# Shaping a minibinder against beta-phosphoglucomutase

A tryptophan near the end of the target chain offers a broad aromatic face at this site on Streptococcus beta-phosphoglucomutase. The site also includes helical surfaces, a hydrophobic N-terminal stretch and a loop leading into charged residues.

Target sequence: MKGFLFDLDGVIADTASYHFAAWQKLVASHFQKSLPNKLEEATKGVSREDSLKVILNYLNISVTEDEFQKLLDEKISYTLLLWRD

Starting minibinder, 80 residues: DEVLRRQEAKHGQLTHTLIISDRNGRLAARYVIEDKNKPEPFIREIDFTDFPAYNPSEEDQRRFKRLLKRFVFLAQAEVQ

The two are predicted to dock like this:
């Protein structure tokens, strides 16, 4: 019998926690504030753009469009730095 | 290309589709993320030309899964 024998369990789901941790690091670095763990559910399954809107609204912070785009790009960098293996 | 495996997951506003295919006897992957709030899907593709599509060794299976996780993670980092 021929066929695909690879186990794909967990491939999509294993990285979810890295996305929120990256937001926490970004917020601490840029705004010297703590993003509480209770916000994780509000960003889970949400795009970077929409997540950042939720986060900035929670923190009561306004940014320019250019600053918004820079924050989006920096979040990618934090996510990549958190990758393990 | 012949599809070997399709995996889908829906989390919140995002639908993730991972497709593993046979491309000329070797593995390839296509990863699609659809956001219900956006008109265009996010798509990334990669060829795993070092990996046979059929009868892989156990080492190939473990190594492929590790590289596939990295591919998926890099794509997710752009979206989420």

All structures and binding effects here are model predictions, so experiments might show something different. Each candidate is compared with the parent sequence, the best design so far. Residues belong to the binder unless marked as the target's.

## The first hairpin and the helix tip

Does Gly12Glu/Lys69Ile/Gln80Lys favour binding or disfavour it?

Prediction: It disfavours it. On the helix, Ile69 still touches target Val11 and Trp83 but cannot keep lysine's salt bridge to target Asp14. Terminal residue 80 leaves target His19 and Lys75 for backbone hydrogen bonds with target Arg48 and Glu49, while Glu12 finds no lasting partner. Any of these changes could be responsible.

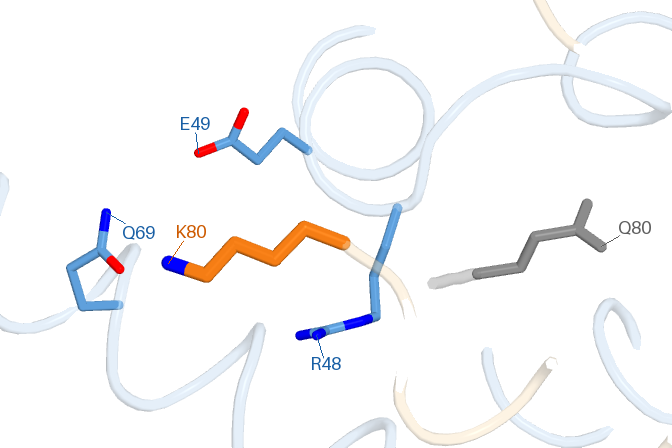
Gln80Lys near target Arg48 and Glu49, with the old side chain gray, the new one orange and target residues blue. These views use one predicted model apiece and draw its polar contacts as dashes; a bond that most other predictions lack is treated as absent in the text.

In the computational model, does His11Ser tighten or loosen the complex?

Prediction: It tightens the complex, and Ser11 joins the parent sequence. Histidine on the first strand only grazes target Gly45, and serine lightly brushes target Lys44 and Gly45. A smaller residue may sit more easily beside this loop, but the contacts do not explain the gain.

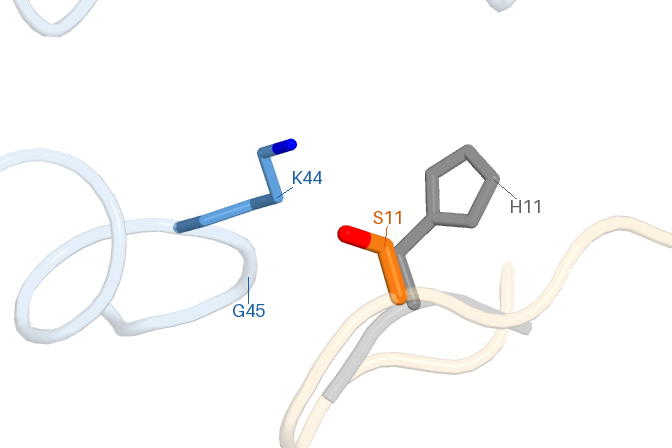
His11Ser beside target Lys44 and Gly45.

Is the Val79Ser candidate worth pursuing for binding?

Prediction: No, it binds far worse. The backbone hydrogen bond to target Arg48 survives, but Ala9 and Gln76 lose contacts with target Ile12, and Lys69 loses its salt bridge. Valine may help position the helix end, affecting residues well away from it.

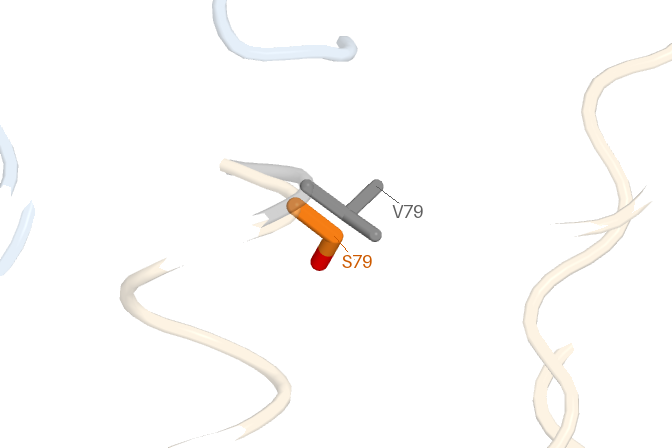
Val79Ser in the binder's helix.

## The helix and its flanking loops

Does Asp35Ser/Lys38Arg/Lys65Arg lose or gain affinity relative to the parent sequence?

Prediction: It loses affinity. Ser35 removes a repulsion with target Asp50, Arg38 pairs with target Glu49, and Arg65 adds a salt bridge to target Asp14. However, Lys65's packing against target Asp7 and Val11 disappears. Exposed charge pairs compete with water and may repay little.

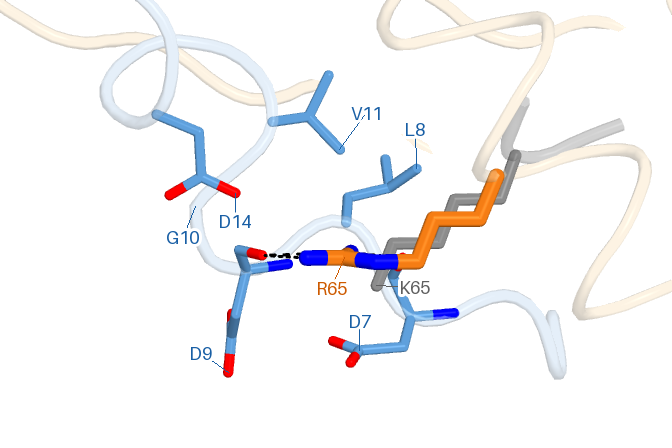
Lys65Arg among target Asp7, Asp9, Val11 and Asp14.

What is the expected binding outcome of Ile20Phe/Lys69Leu/Gln80Asn?

Prediction: Probably greatly diminished binding. On the second strand, Phe20 reaches target Leu8 as well as target Phe4, and Asn80 preserves glutamine's contacts. Leu69, though, gives up target Trp83 and Asp14, a plausible cost that this combination cannot isolate.

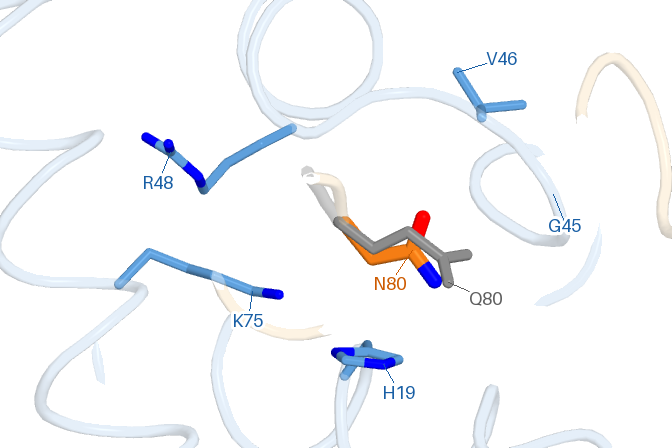
Gln80Asn with target His19, Arg48 and Lys75.

How does Glu78Leu affect the binder's recognition of the target?

Prediction: Recognition looks essentially the same, so the parent sequence stands. This helix position bonds to target Arg48 through its backbone, which either residue can supply.

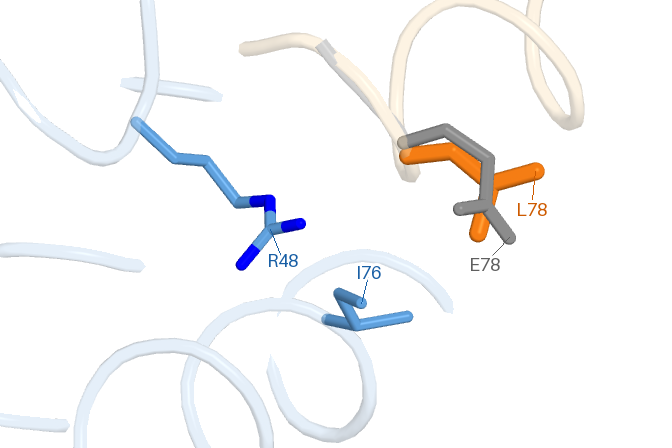
Glu78Leu near target Arg48 and Ile76.

Does Pro56Trp/Gln80Ser favour or disfavour binding?

Prediction: It disfavours binding. Ser80 retains the terminal contacts, but loop residue 56 moves from target Phe6 to target Phe4, and Gln61 also loses target Phe6. Trading rigid proline for a bulky ring may unsettle the approach to the helix.

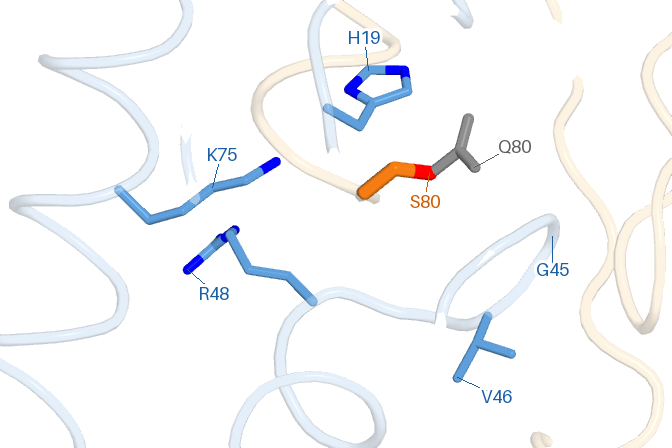
Gln80Ser with target His19, Arg48 and Lys75.

## The helix face and the neighbouring sheet

In the model, does Lys65Gly/Gln76Val/Glu78Asp tighten or loosen the complex?

Prediction: It tightens the complex, and all three replacements are carried forward. Gly65 surrenders lysine's salt bridge to target Asp7 and hydrogen bond to target Asp9. Val76 rests against target His19, replacing glutamine's hydrogen bonds to target Ile12, Thr15 and His19, while Asp78 keeps its backbone bond.

The pose shifts too: Leu4 meets target Met1, Gln7 bonds to the backbone of target Phe6, and Ala9 meets target Leu8. Removing the long lysine may let the target's N-terminal stretch settle differently, though no single replacement can take the credit.

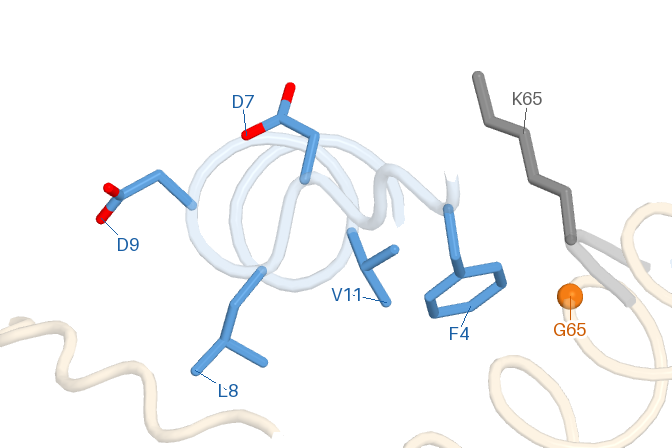
Lys65Gly near target Phe4, Asp7, Asp9 and Val11.

Is Gly12Gln/Leu18Glu/Ala77Ser worth pursuing for binding?

Prediction: No, it binds far worse, and the model cannot place the binder reliably. In the parent sequence, Leu18 on the second strand lies against target Phe6, an unwelcoming neighbour for a charge. Gly12 and Ala77 make only glancing contacts, but their replacements may contribute.

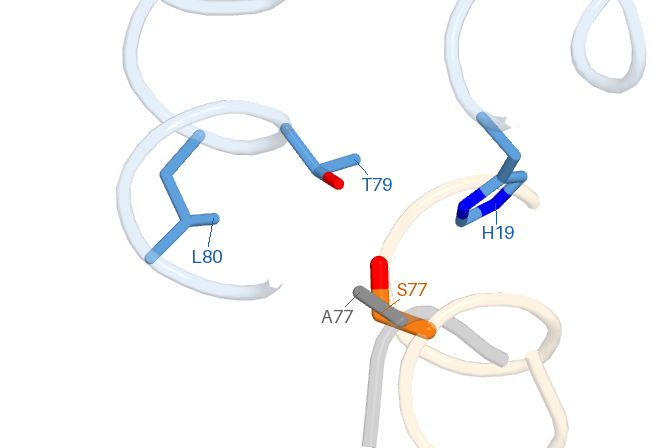
Ala77Ser near target His19, Thr79 and Leu80.

Could you tell whether Arg5Lys/Val76Gln loses or gains affinity?

Prediction: It loses a great deal. Gln76 recovers its hydrogen bonds, and Lys5 engages target Phe4, Phe6 and Leu8, where arginine only skims target Phe4. Yet the pose shifts, separating Leu4 from target Met1 and breaking Gln7's bonds to the target backbone. The added polar contacts apparently cannot make up for that arrangement.

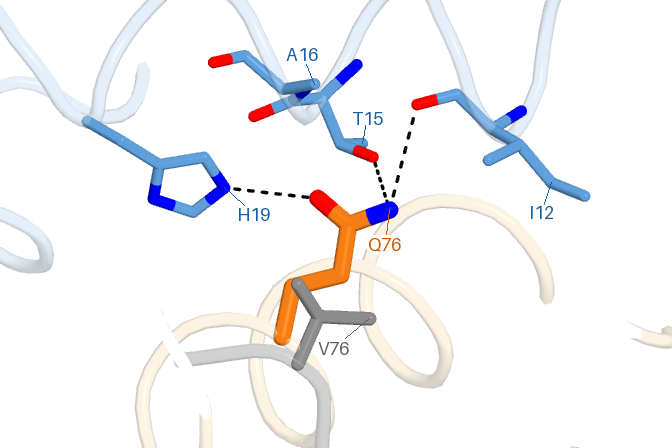
Val76Gln with target Ile12, Thr15, Ala16 and His19.

What binding outcome should we expect from Asp35Lys/Tyr54Phe/Lys69Ile?

Prediction: Probably much weaker binding, with no dependable arrangement of the complex. Reversing the charge near target Asp50 looks attractive on paper, and Tyr54 has no stable contact to lose. Lys69 lies along target Phe6 and Val11, where branched isoleucine might fit poorly, but the cause remains unresolved.

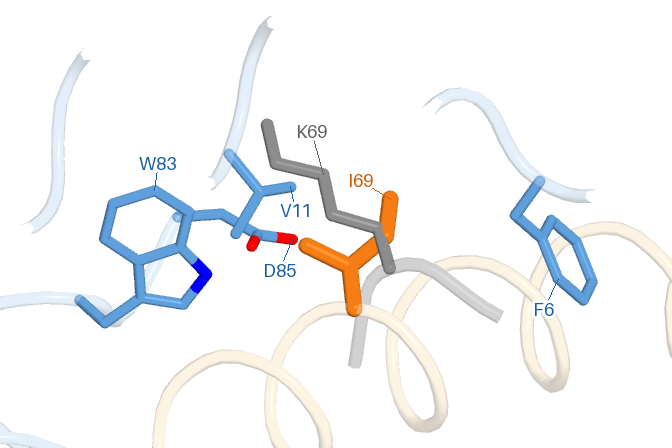
Lys69Ile near target Phe6, Val11 and Trp83.

What does Phe73Leu do to recognition of the target?

Prediction: Recognition suffers badly. Phe73 projects from the helix among target Thr15, Thr79, Leu80 and Trp83. Leucine loses target Leu80 and picks up target Tyr18 and His19 as the pose shifts. This lone replacement suggests that the pocket needs the size and flatness of an aromatic ring.

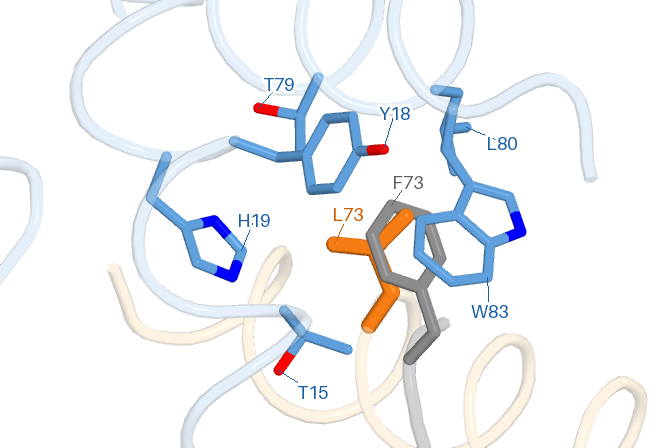
Phe73Leu among target Thr15, Tyr18, His19, Thr79, Leu80 and Trp83.

Does Ala9Ser/Ser11Asn/Leu14Ala favour binding or disfavour it?

Prediction: It strongly disfavours it. Asn11 gains a hydrogen bond to the backbone of target Gly45, but Ala14 hardly reaches that glycine, which leucine covers. Ser9 loses alanine's contact with target Leu8, and the pose moves. The hairpin's nonpolar contacts may matter more than the new bond.

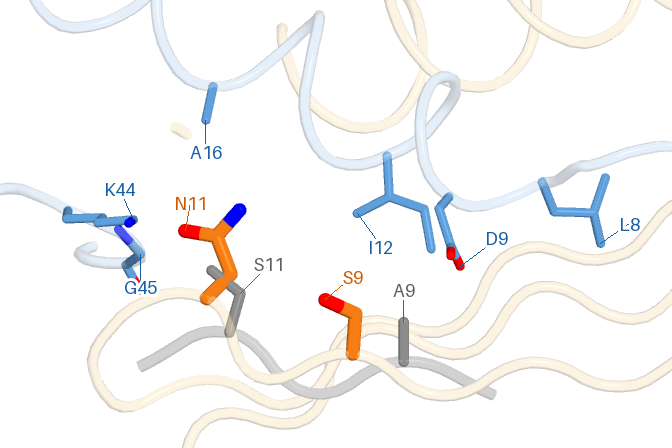
Ser11Asn and Ala9Ser near target Leu8, Ile12 and Gly45.

Does Val76Ile/Asp78Glu tighten or loosen the modelled complex?

Prediction: It tightens the complex, and both replacements enter the parent sequence. Isoleucine, a carbon larger than valine, keeps target His19 and also reaches target Ile12. Glu78 holds the same backbone bond, while Lys38 gains a salt bridge to target Glu49. Fuller hydrophobic packing at 76 is a likely explanation, although it is not tested alone.

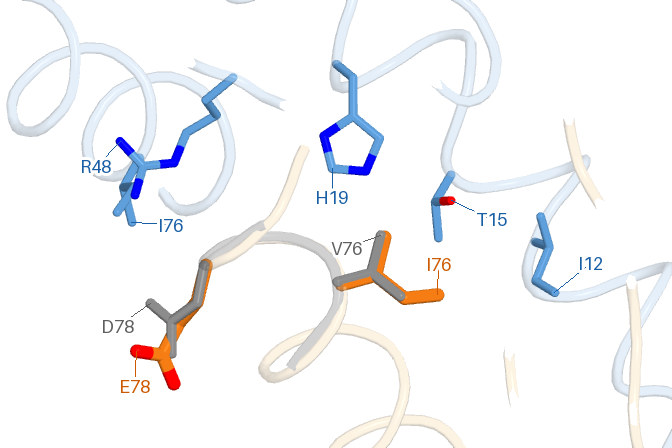
Val76Ile and Asp78Glu with target Ile12, His19 and Arg48.

## Around the target's N-terminal stretch

Is the Ile20Val/Gln80Asn candidate worth pursuing?

Prediction: No, it binds worse. The shorter Val20 nearly loses touch with target Met1, which isoleucine contacts well. Asn80 keeps the terminal contacts and adds a hydrogen bond to the backbone of target Val46, seemingly too little compensation.

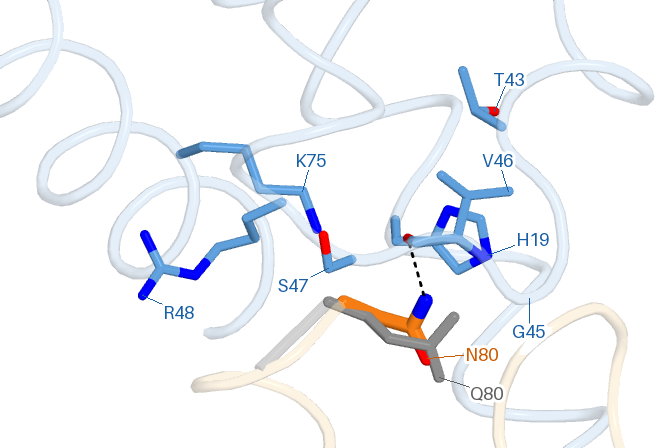
Gln80Asn with target His19, Val46 and Lys75.

Relative to the parent sequence, does Arg5Phe/His16Gln lose or gain affinity?

Prediction: It loses affinity. Arg5 on the first strand now donates hydrogen bonds to the backbone of target Met1 and Phe4. Phenylalanine's side chain cannot do this and leans on target Phe6 instead. Gln16 keeps histidine's contact with target Ile12, so suspicion falls mainly on position 5.

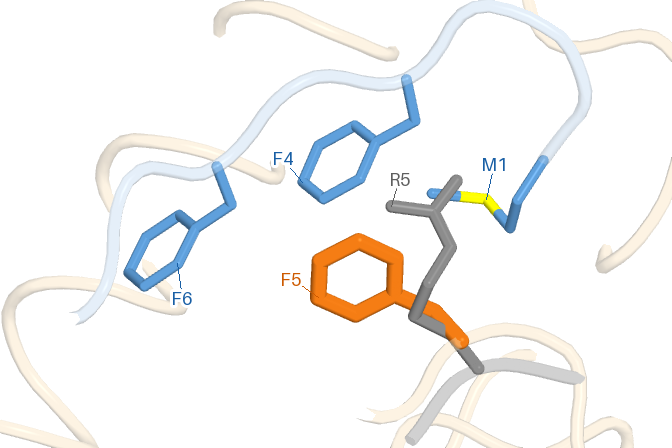
Arg5Phe beside target Met1, Phe4 and Phe6.

What is the expected outcome of Arg5Val/His16Trp?

Prediction: Probably sharply diminished binding. Val5 also lacks arginine's hydrogen bonds and merely brushes target Met1. Trp16 still meets target Ile12, but Ile20 loses target Met1 and Arg70 loses target Trp83. Lost anchoring and added bulk may both contribute.

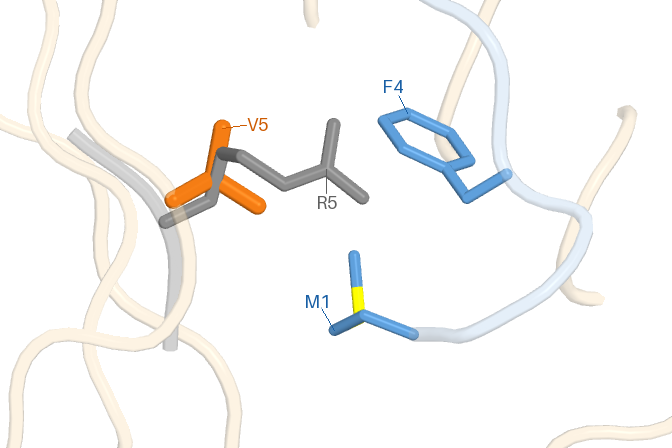
Arg5Val beside target Met1 and Phe4.

Can you work out how Glu8Leu/Phe64Glu affects recognition?

Prediction: Recognition suffers. Position 8 remains at the fringe of target Leu8. On the helix, Glu64 largely abandons phenylalanine's contact with target Phe4, and Leu4, Arg5 and Ile20 lose their contacts with target Met1. A carboxylate probably suits this hydrophobic cluster poorly.

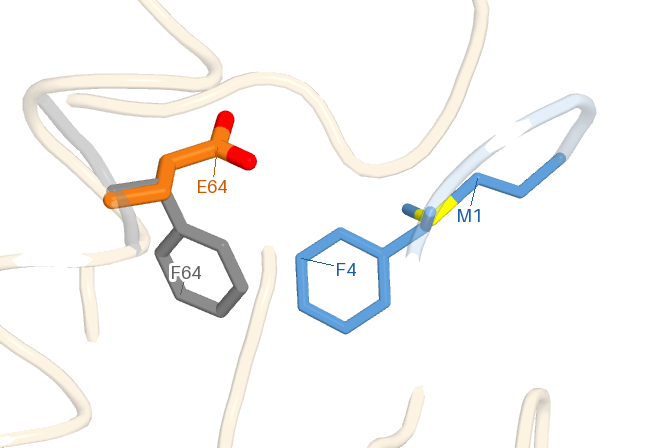
Phe64Glu near target Met1 and Phe4.

## The pocket beside the target's tryptophan

Does Phe73Tyr/Glu78Leu favour binding or disfavour it?

Prediction: Neither, it seems, and the parent sequence stays. Tyr73 retains target Thr15 and Trp83 but loses target Thr79 and Leu80. Leu78 keeps the backbone bond and adds contact with target Ile76. This fits a preference for a ring at 73, although the two effects could offset each other.

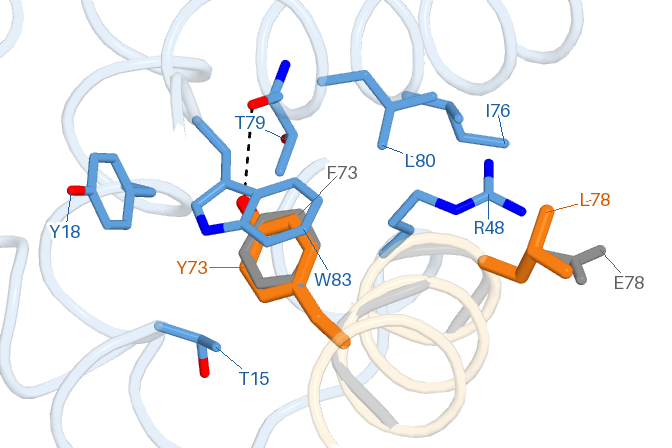
Phe73Tyr and Glu78Leu with target Thr15, Arg48, Ile76 and Trp83.

## The whole interface

The best design carries His11Ser/Lys65Gly/Gln76Ile, with position 78 back at glutamate. It is predicted to bind far better than the starting design, and its interface is modelled with confidence.

Final sequence: DEVLRRQEAKSGQLTHTLIISDRNGRLAARYVIEDKNKPEPFIREIDFTDFPAYNPSEEDQRRFGRLLKRFVFLAIAEVQ

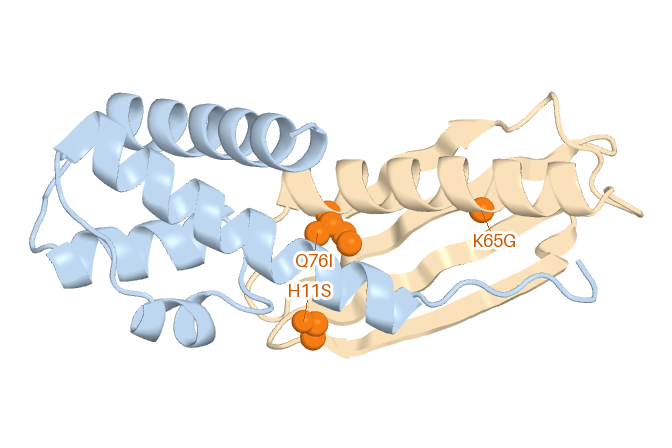
The final complex, with the target pale blue, the binder pale orange and side chains that differ from the start as orange spheres.

The predictions favour a helix with an aromatic ring at 73 against target Trp83, and a branched hydrophobic residue at 76 spanning target Ile12 and His19. Around the target's N-terminal stretch, they favour nonpolar Leu18, Ile20 and Phe64, with Arg5 bonding to the target backbone. Gly65 suits this arrangement, though these preferences, apart from the ring at 73, come from combined replacements.

The predictions also favour small Ser11 and keeping Val79, while position 78 tolerates either an acidic or a nonpolar side chain. Every candidate replacing Lys69 or Gln80 fares worse, always alongside other changes. The model argues against putting charges into the hydrophobic cluster, shrinking the ring at 73, or giving up nonpolar packing for extra hydrogen bonds and salt bridges.